# Fitting a minibinder to a strand edge on a Bacteroidota transferase

An exposed β-strand edge poses two chemical problems at once: its backbone needs hydrogen-bond partners, and the side chains around it need a surface that matches their shape and polarity. On this Bacteroidota transferase, those side chains were a mixture of aromatic, small polar and charged groups.

The target sequence: MKSYKSIGTGIFVHSKVKIGKNVTIGQGSCIGFGDPNDGDLIIEDNVQIGAFCVIHFGAVIRDSAYIDHRCVIGFETEIGCNTQILSGKEVARKSKIGKNCIICGNVADRTIIEDDVTYHGEIAHSHRDANRNWDETEEPSPIIYRGSVVGVNAIIIGPRRIGPCAYIGAGEIVKTDIGEGIALIMGKQQTVKSLRGFIKPRCK

The starting binder, 84 residues long: SLQESFRPLQYLADRGKAQEVLKRILEYAKSGGLAKKLAVVRAYAYLKYVGEFSKLSEEQQARIREILQKIKEKYADKYVIITD

Backbone model:
């Protein structure tokens, strides 16, 4: 007996996927792509999955998360409770996203995003070491600490630490770590407390 | 991958080329592996979504439904496939 409601047609649900109560799955979505022996796919209660998504095995999607249309959720990811992945985004393999996040940007492999983050950016590995064999090795990925805001089209280059309650302005190119409570706007650092009229970090 | 197999079908469907999508569906169904056969099921949903499925003849629509049924039966041990 299915524990989920399907909306429309062209939906695939692998028999080995573990699905909680009150889950909805949109048309054209593939739930459980890949090899089930590589890891379980667990979809908890109240999760909503949009149309034409691909959810890989090994992922854990926590209670009340929202996966919008055309998303790809990679192998061995975790999506925290109440987190929203907005349309057309990929959360790449082995990434971990905390609770209550708003994700409106692609998330590179192995990225850590803590609770209460608003992320509208992009992550690019730096490729700074010209002698590194990029076909066979992986650059470490960034950590975006709790409550931070990463603005529209901001690009985090390399394994940066974006400190708690930081604010990365729209279009910024982040090449260094950003401290707790620091805003990066127009290439300059200042405290978040000095800002007016911007989306503020969700820190208490 | 499923996304790679599906992308050409989506591209053609977006441009109103339902007959070309059908041609690709027949090719995938005949000789394709799992990813391509699942791409066929997804393409069926997409053709209906963009309003292109109704542009196919009744015979062509029936052929696609036959293919979908065979795919459902072939992979019933692995997938619940919803085609209604």
């Amino acid at each position: 007996m299915k524990s989920y409601k399907s909306i429309g047609t062209g939906i695939f649900v692998h028999s080995k996927v573990k699905i909680g109560k009150n889950v909805t799955i949109g048309q054209g979505s593939c739930i459980g792509f890949g090899d089930p022996n590589d890891g379980d796919l667990i979809i908890e209660d109240n999760v909503q999955i949009g149309a034409f998504c691909v959810i890989h095995f090994g992922a854990v999607i926590r209670d009340s998360a929202y996966i919008d249309h055309r998303c790809v959720i990679g192998f061995e990811t975790e999506i925290g409770c109440n987190t929203q992945i907005l349309s057309g985004k990929e959360v790449a393999r082995k990434s971990k996203i905390g609770k209550n996040c708003i994700i409106c940007g692609n998330v590179a492999d192995r990225t850590i995003i803590e609770d209460d983050v608003t992320y509208h950016g992009e992550i690019a590995h730096s490729h700074r070491d010209a002698n590194r064999n990029w076909d066979e090795t992986e650059e470490p990925s960034p950590i975006i600490y709790r409550g931070s805001v990463v603005g529209v089209n901001a690009i985090i280059i390399g394994p940066r630490r974006i400190g708690p309650c930081a604010y990365i302005g729209a279009g910024e190119i982040v090449k260094t770590d950003i401290g707790e409570g620091i805003a990066l706007i127009m290439g300059k650092q200042q405290t978040v407390k000095s800002l007016r009229g911007f989306i503020k970090p969700r820190c208490k | 991958s499923l996304q790679e197999s599906f992308r050409p079908l989506q591209y053609l469907a977006d441009r109103g080329k339902a007959q070309e999508v059908l041609k690709r569906i027949l090719e995938y169904a005949k000789s394709g592996g799992l990813a391509k056969k699942l791409a066929v099921v997804r393409a069926y949903a997409y053709l209906k979504y963009v309003g292109e499925f109704s542009k196919l003849s009744e015979e062509q629509q029936a052929r696609i439904r036959e293919i979908l049924q065979k795919i459902k039966e072939k992979y019933a041990d692995k997938y619940v496939i919803i085609t209604d």

Every structure and every effect on binding described here came from computation, not experiment.

At the start, binder residues 79 to 82 formed a strand alongside target Gly10 to Val13. The binder's third helix lay across target Thr9, Phe12 and Phe52, and its first helix reached target Cys30, Phe33 and Val54. Each mutant was built on, and compared with, the best design so far, called the reference.

## Mutant 1: Tyr79→Val/Asp84→Ser

With Tyr79→Val/Asp84→Ser, the predicted verdict for binding was severe impairment. Tyr79, on the binder's strand, had rested against target Phe12 and His14, while the backbone of the terminal Asp84 bonded to target Thr9. The mutant could not be placed reliably. Valine may have been too short to replace the ring, but the two swaps could not be separated.

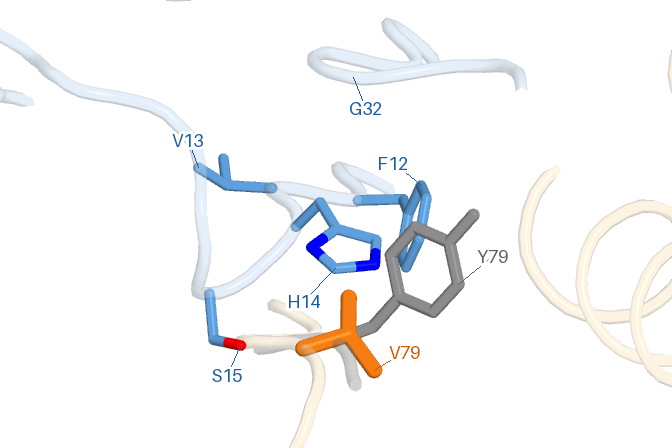
Tyr79→Val near target Phe12 and His14, with the old side chain gray, the new one orange and target residues blue. Each close-up shows one of several predicted models, with close polar atoms joined by dashes; only those that persist from model to model count as bonds in the text.

## Mutant 2: Leu38→Glu/Tyr46→Phe

The modelled interface of Leu38→Glu/Tyr46→Phe was worse than that of the reference. These third-helix positions had covered target Phe12 and Phe52, respectively, and no dependable binding mode emerged after the swaps. A carboxylate against a phenyl ring seemed the likelier problem, since it would shed water without gaining a polar partner.

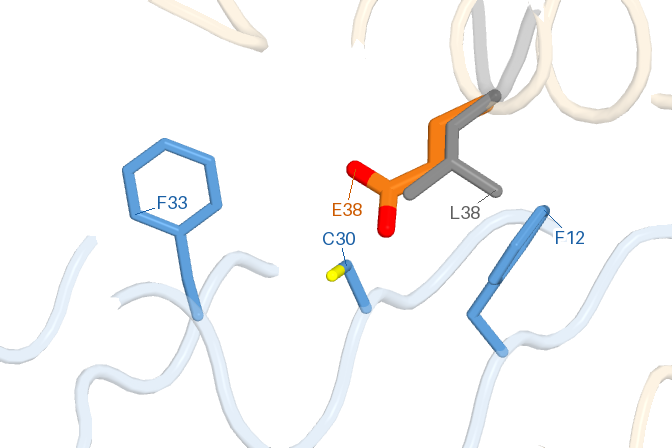
Leu38→Glu beside target Phe12, Cys30 and Phe33.

## Mutant 3: Arg42→Gln/Lys78→Gln

Introducing Arg42→Gln/Lys78→Gln gave tighter predicted binding, and this mutant became the reference. In the third helix, Gln42 kept arginine's contact with target Phe12 and its hydrogen bond to the target Gly28 backbone, but let go of target Phe52. In the fourth helix, Gln78 retained backbone pairing with target Ser15.

Binder Phe6 now met target Phe52, and binder Tyr79 gained contact with target Val13 and a hydrogen bond to the target Gly32 backbone. Shorter, neutral side chains may have let these rings settle, though neither swap could be credited alone.

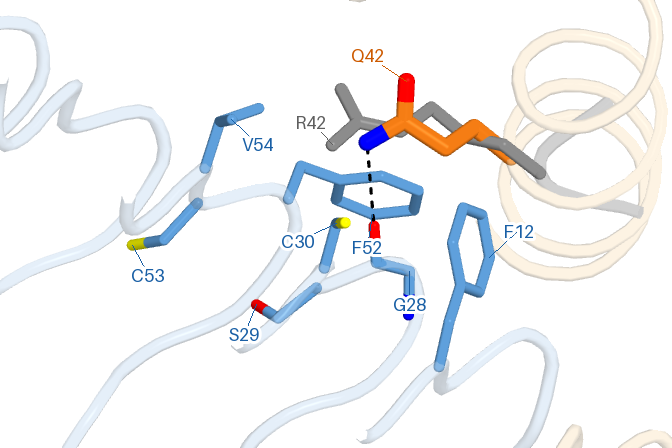
Arg42→Gln among target Phe12, Gly28 and Phe52.

## Mutant 4: Gln3→Phe/Ala35→Leu

The affinity of Gln3→Phe/Ala35→Leu was estimated to be far lower than the reference's. In the first helix, position 3 shifted from target Val54 to Val72. In the third, Leu35 leaned on target Phe33, which alanine had only grazed. Binder Tyr79, however, lost both of its new interactions, suggesting that the added bulk disturbed the fit farther away.

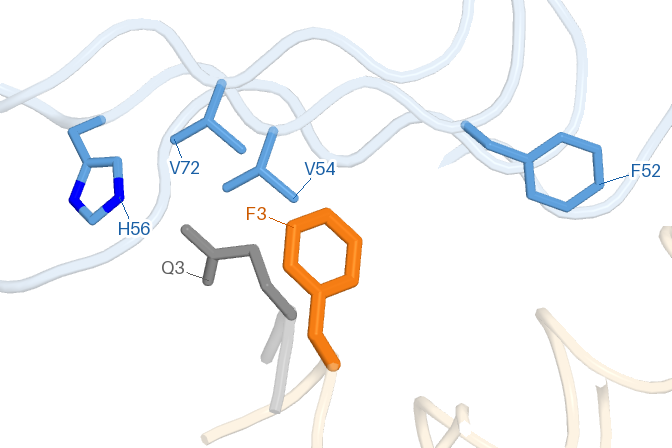
Gln3→Phe near target Val54, His56 and Val72.

## Mutant 5: Tyr79→Arg/Val80→Glu

Predicted affinity for Tyr79→Arg/Val80→Glu was badly compromised. Binder Tyr79 had lain against target Phe12, Val13 and His14, and binder Val80 had paired with the Val13 backbone. No convincing complex remained to inspect. Losing the ring while putting two charges into the pairing strand was a plausible cause.

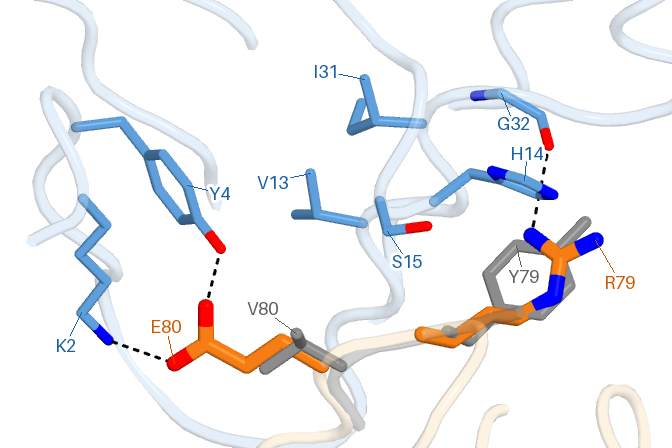
Tyr79→Arg/Val80→Glu with target Lys2, Tyr4, Val13 and His14.

## Mutant 6: Ser5→Ala/Ile82→Glu

Ser5→Ala/Ile82→Glu registered a computed improvement over the reference, and both swaps were carried forward. Position 5, in the first helix, made no lasting target contact in either form. On the strand, Glu82 gave up isoleucine's packing against target Ile11 and a backbone bond to target Thr9, but stayed paired with target Gly10 and Ile11.

Its carboxylate added a salt bridge to target Lys2 and a hydrogen bond to target Ser6, while binder Leu2 picked up target Phe12. A charge with ready partners was the likeliest explanation, although alanine's preference for helices could also have helped.

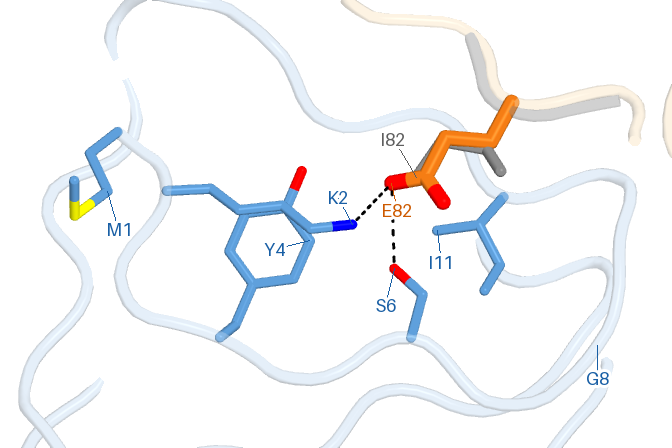
Ile82→Glu with target Lys2, Tyr4, Ser6 and Ile11.

## Mutant 7: Lys37→Gln/Thr83→Ile

For Lys37→Gln/Thr83→Ile, the predicted verdict was improvement, making it the new reference. Position 37, in the third helix, had no persistent target partner before or after. In the binder's tail, Thr83 had made a backbone hydrogen bond to target Thr9, whereas Ile83 only brushed target Thr9 and Gly10. The contacts did not explain the gain.

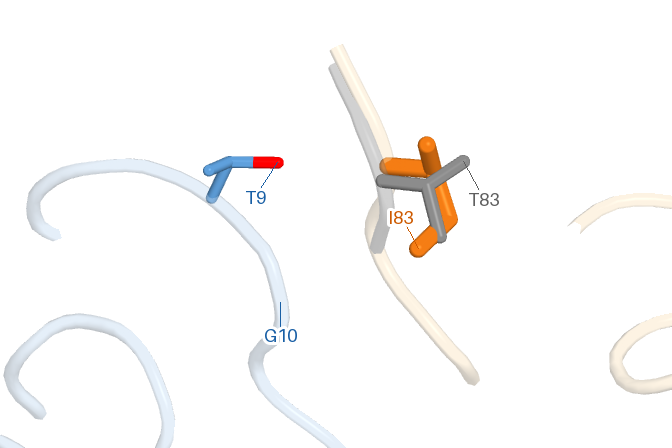
Thr83→Ile beside target Thr9 and Gly10.

## Mutant 8: Phe6→Gly/Tyr44→Phe

The interface computed for Phe6→Gly/Tyr44→Phe was poorer than the reference's. Gly6 lost the ring's contact with target Phe52, while Phe44 sat against target Thr9 as tyrosine had. Other contacts lapsed too, including binder Leu2 with target Phe12 and binder Glu82 with target Tyr4. Glycine was the stronger suspect, since it both removes packing and tends to loosen a helix.

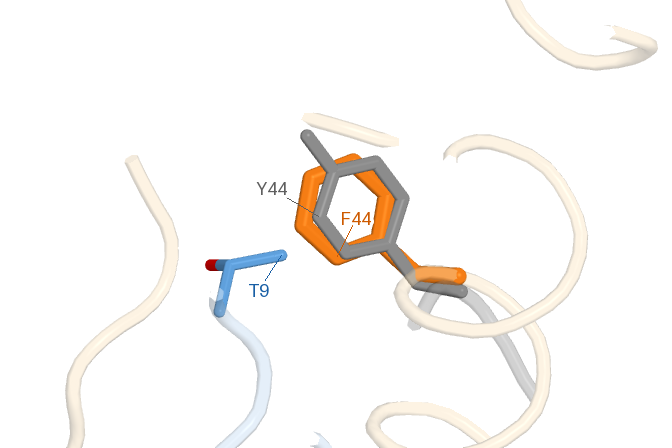
Tyr44→Phe next to target Thr9.

## Mutant 9: Leu2→Ile/Tyr79→Phe

Introducing Leu2→Ile/Tyr79→Phe gave much looser predicted binding. Both binder residues kept their packing partners, but Phe79 had no hydroxyl to bond to the target Gly32 backbone. Binder Leu34 and Tyr49 also lost target Phe33 and Gln27, respectively. The missing hydrogen bond may have mattered, as may a β-branched residue in the first helix.

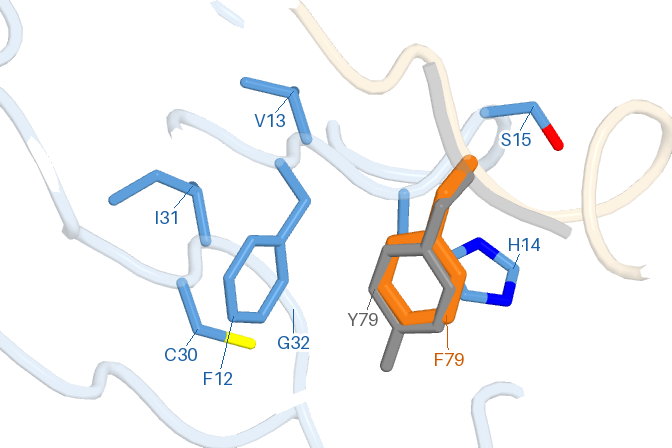
Tyr79→Phe among target Phe12, His14 and Gly32.

## Mutant 10: Gln3→Asn/Tyr79→Trp

The estimated affinity of Gln3→Asn/Tyr79→Trp fell below that of the reference. The shorter Asn3 scarcely reached target Val72. Trp79 kept tyrosine's packing partners and spread onto target Cys30 and Gly32, but made no hydrogen bond to Gly32. A broader ring apparently did not make up for what the pair had lost.

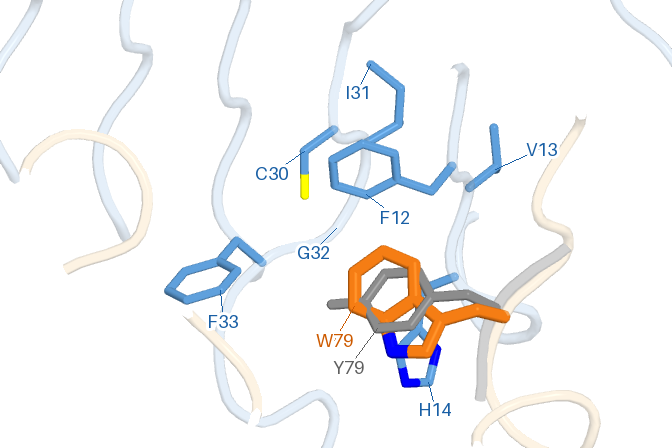
Tyr79→Trp with target Phe12, His14, Cys30 and Gly32.

## Mutant 11: Tyr44→Gln/Tyr46→Trp

Modelled affinity was compromised in Tyr44→Gln/Tyr46→Trp. Gln44 no longer held target Thr9, while Trp46 kept target Phe52 and added Arg70. Binder Phe6 came away from Phe52, and binder Ala45 and Asp84 each lost an interaction with Thr9. Either uncovering the threonine or crowding the phenylalanine could have accounted for the decline.

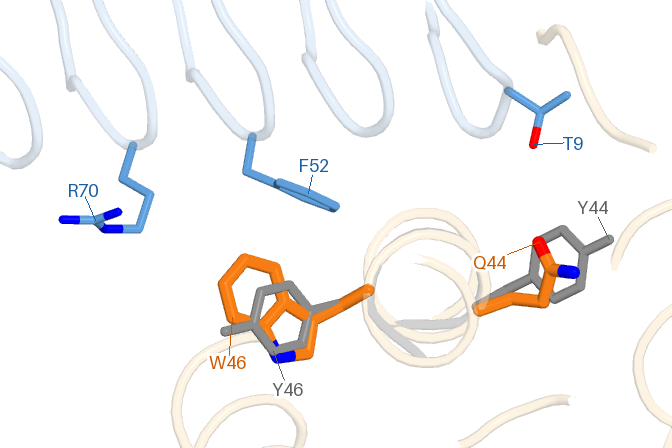
Tyr44→Gln/Tyr46→Trp with target Thr9, Phe52 and Arg70.

## Mutant 12: Ala35→Ile/Asp84→Arg

Ala35→Ile/Asp84→Arg marked a decline in predicted affinity. Ile35 reached target Phe33, but binder Leu34 and Leu38 lost that ring. Arg84 traded aspartate's side-chain contacts with target Thr9 for a bond to the target Gly8 backbone, and brought positive charge close to target Lys2. Repulsion may have contributed, and extra bulk at position 35 again coincided with losses elsewhere.

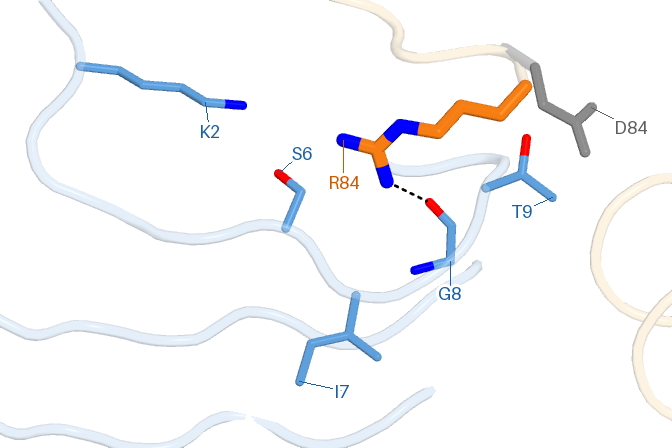
Asp84→Arg near target Lys2, Gly8 and Thr9.

## Mutant 13: Leu2→Phe/Phe6→Leu

The computed verdict on Leu2→Phe/Phe6→Leu was a large impairment of binding. Binder Leu2 had touched target Phe12, Cys30, Phe33 and Val54, whereas Phe2 retained only Phe33 and Val54. Leu6 lost target Phe52. The helix's composition was unchanged, so the placement of each shape seemed to matter more than overall hydrophobicity.

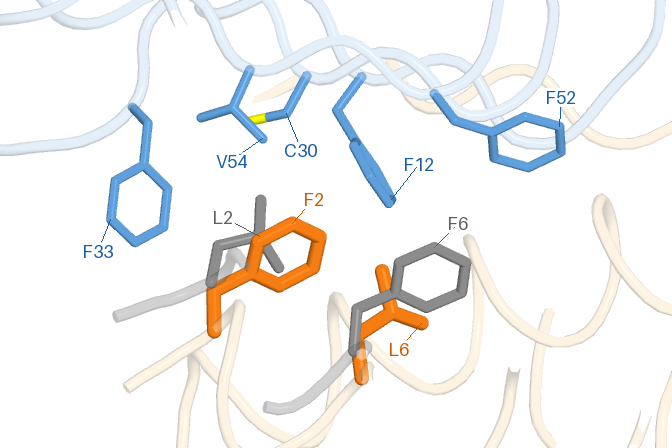
Leu2→Phe/Phe6→Leu with target Phe12, Cys30, Phe33, Phe52 and Val54.

## Mutant 14: Leu38→Lys/Tyr79→Phe

The predicted interface for Leu38→Lys/Tyr79→Phe was far worse than the reference's. Binder Leu38 had covered target Phe12 and Phe33, and Tyr79 had bonded to target Gly32. The mutant's position on the target was too uncertain to interpret, but it repeated two features of earlier setbacks: a charge at position 38 and no phenolic hydroxyl at 79.

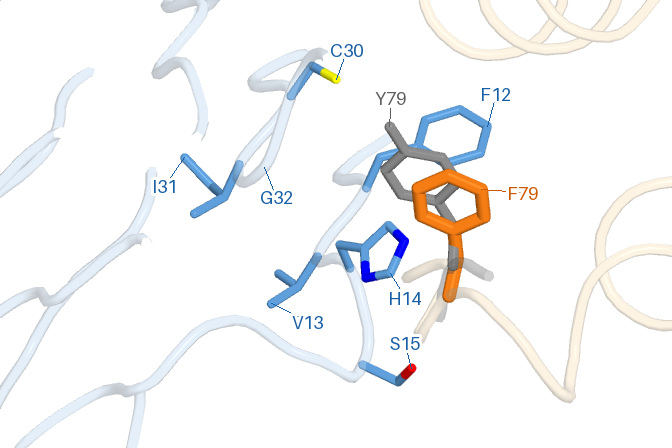
Tyr79→Phe beside target Phe12, Val13, His14 and Gly32.

## Mutant 15: Pro8→Ala/Gln37→Ala

With Pro8→Ala/Gln37→Ala, predicted binding held about steady, and the reference was kept. Neither binder position had made a stable target contact, and afterward Ala37 merely skimmed target Phe12. Binder Leu2 lost several partners while binder Phe6, Leu34 and Leu38 found new ones, so the rearrangements may have cancelled out.

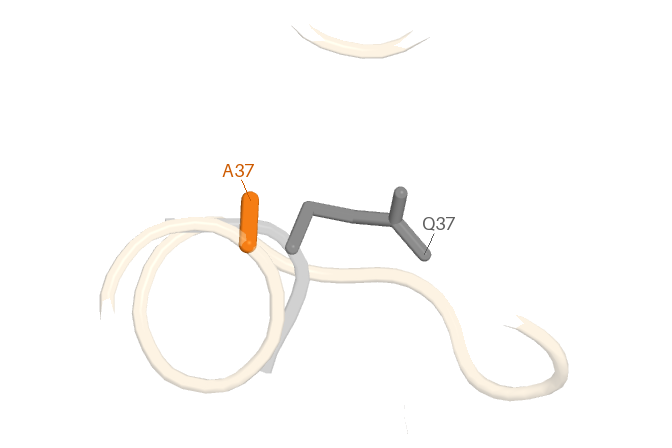
Gln37→Ala, with no target residue near enough to be drawn.

## Mutant 16: Val80→Met/Asp84→Gly

Affinity for Val80→Met/Asp84→Gly was estimated to be lower than the reference's. Met80 preserved backbone pairing with target Val13 and added contact with target Lys2. Gly84 kept the backbone bond to target Thr9 but lost aspartate's side-chain bond and packing there. A more flexible, less anchored tail was one reasonable reading.

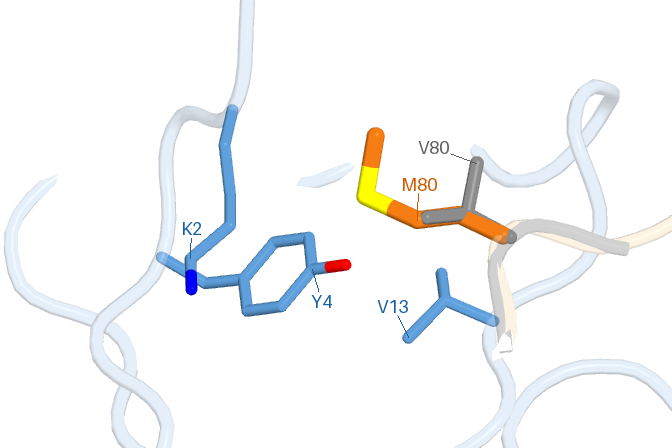
Val80→Met near target Lys2, Tyr4 and Val13.

## Mutant 17: Gln42→Thr/Val80→Asn

Gln42→Thr/Val80→Asn left the computed affinity compromised. Thr42 touched target Phe52 but gave up target Phe12 and the bond to the target Gly28 backbone, both of which arginine and glutamine had reached. Asn80 stayed paired with target Val13 and bonded to target Tyr4, while binder Phe6, Leu34 and Tyr49 lost contacts. Threonine was probably too short, though asparagine also suits a strand less well than valine.

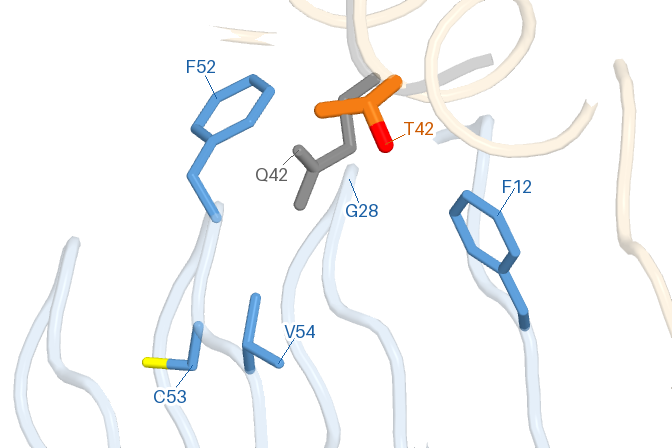
Gln42→Thr among target Phe12, Gly28 and Phe52.

## What this target wants from a binder

The best design was mutant 7, with predicted binding far better than the start's. It carried Ser5→Ala/Lys37→Gln/Arg42→Gln/Lys78→Gln/Ile82→Glu/Thr83→Ile.

Its sequence: SLQEAFRPLQYLADRGKAQEVLKRILEYAKSGGLAKQLAVVQAYAYLKYVGEFSKLSEEQQARIREILQKIKEKYADQYVIEID

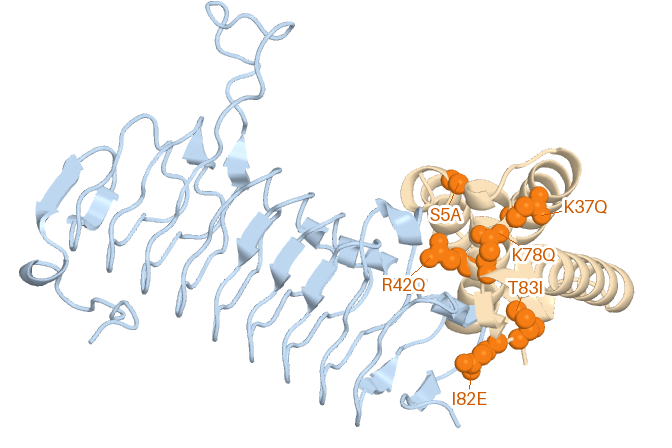
The final complex, with the target pale blue, the binder pale orange and side chains that differ from the start as orange spheres.

Because swaps always came in pairs, preferences at single positions remained inferences. The predictions favored a binder strand paired with target Gly10 to Val13, with tyrosine at position 79 to cover target Phe12 and His14 and bond to the Gly32 backbone. They also favored valine at 80, glutamate at 82 facing target Lys2, Tyr4 and Ser6, and aspartate at 84 against target Thr9.

On the binder's helices, they favored leucines at 2 and 38 over target Phe12 and Phe33, Phe6 and Tyr46 against target Phe52, and a ring at 44 over target Thr9. Position 42 did best with glutamine, neutral yet long enough to reach the target Gly28 backbone.

The predictions argued against charge at binder position 38, bulk at 35, any tested replacement of Tyr79, and a positive tail near target Lys2. Larger hydrophobic side chains often found new contacts, but those mutants lost established ones and were predicted to bind less well.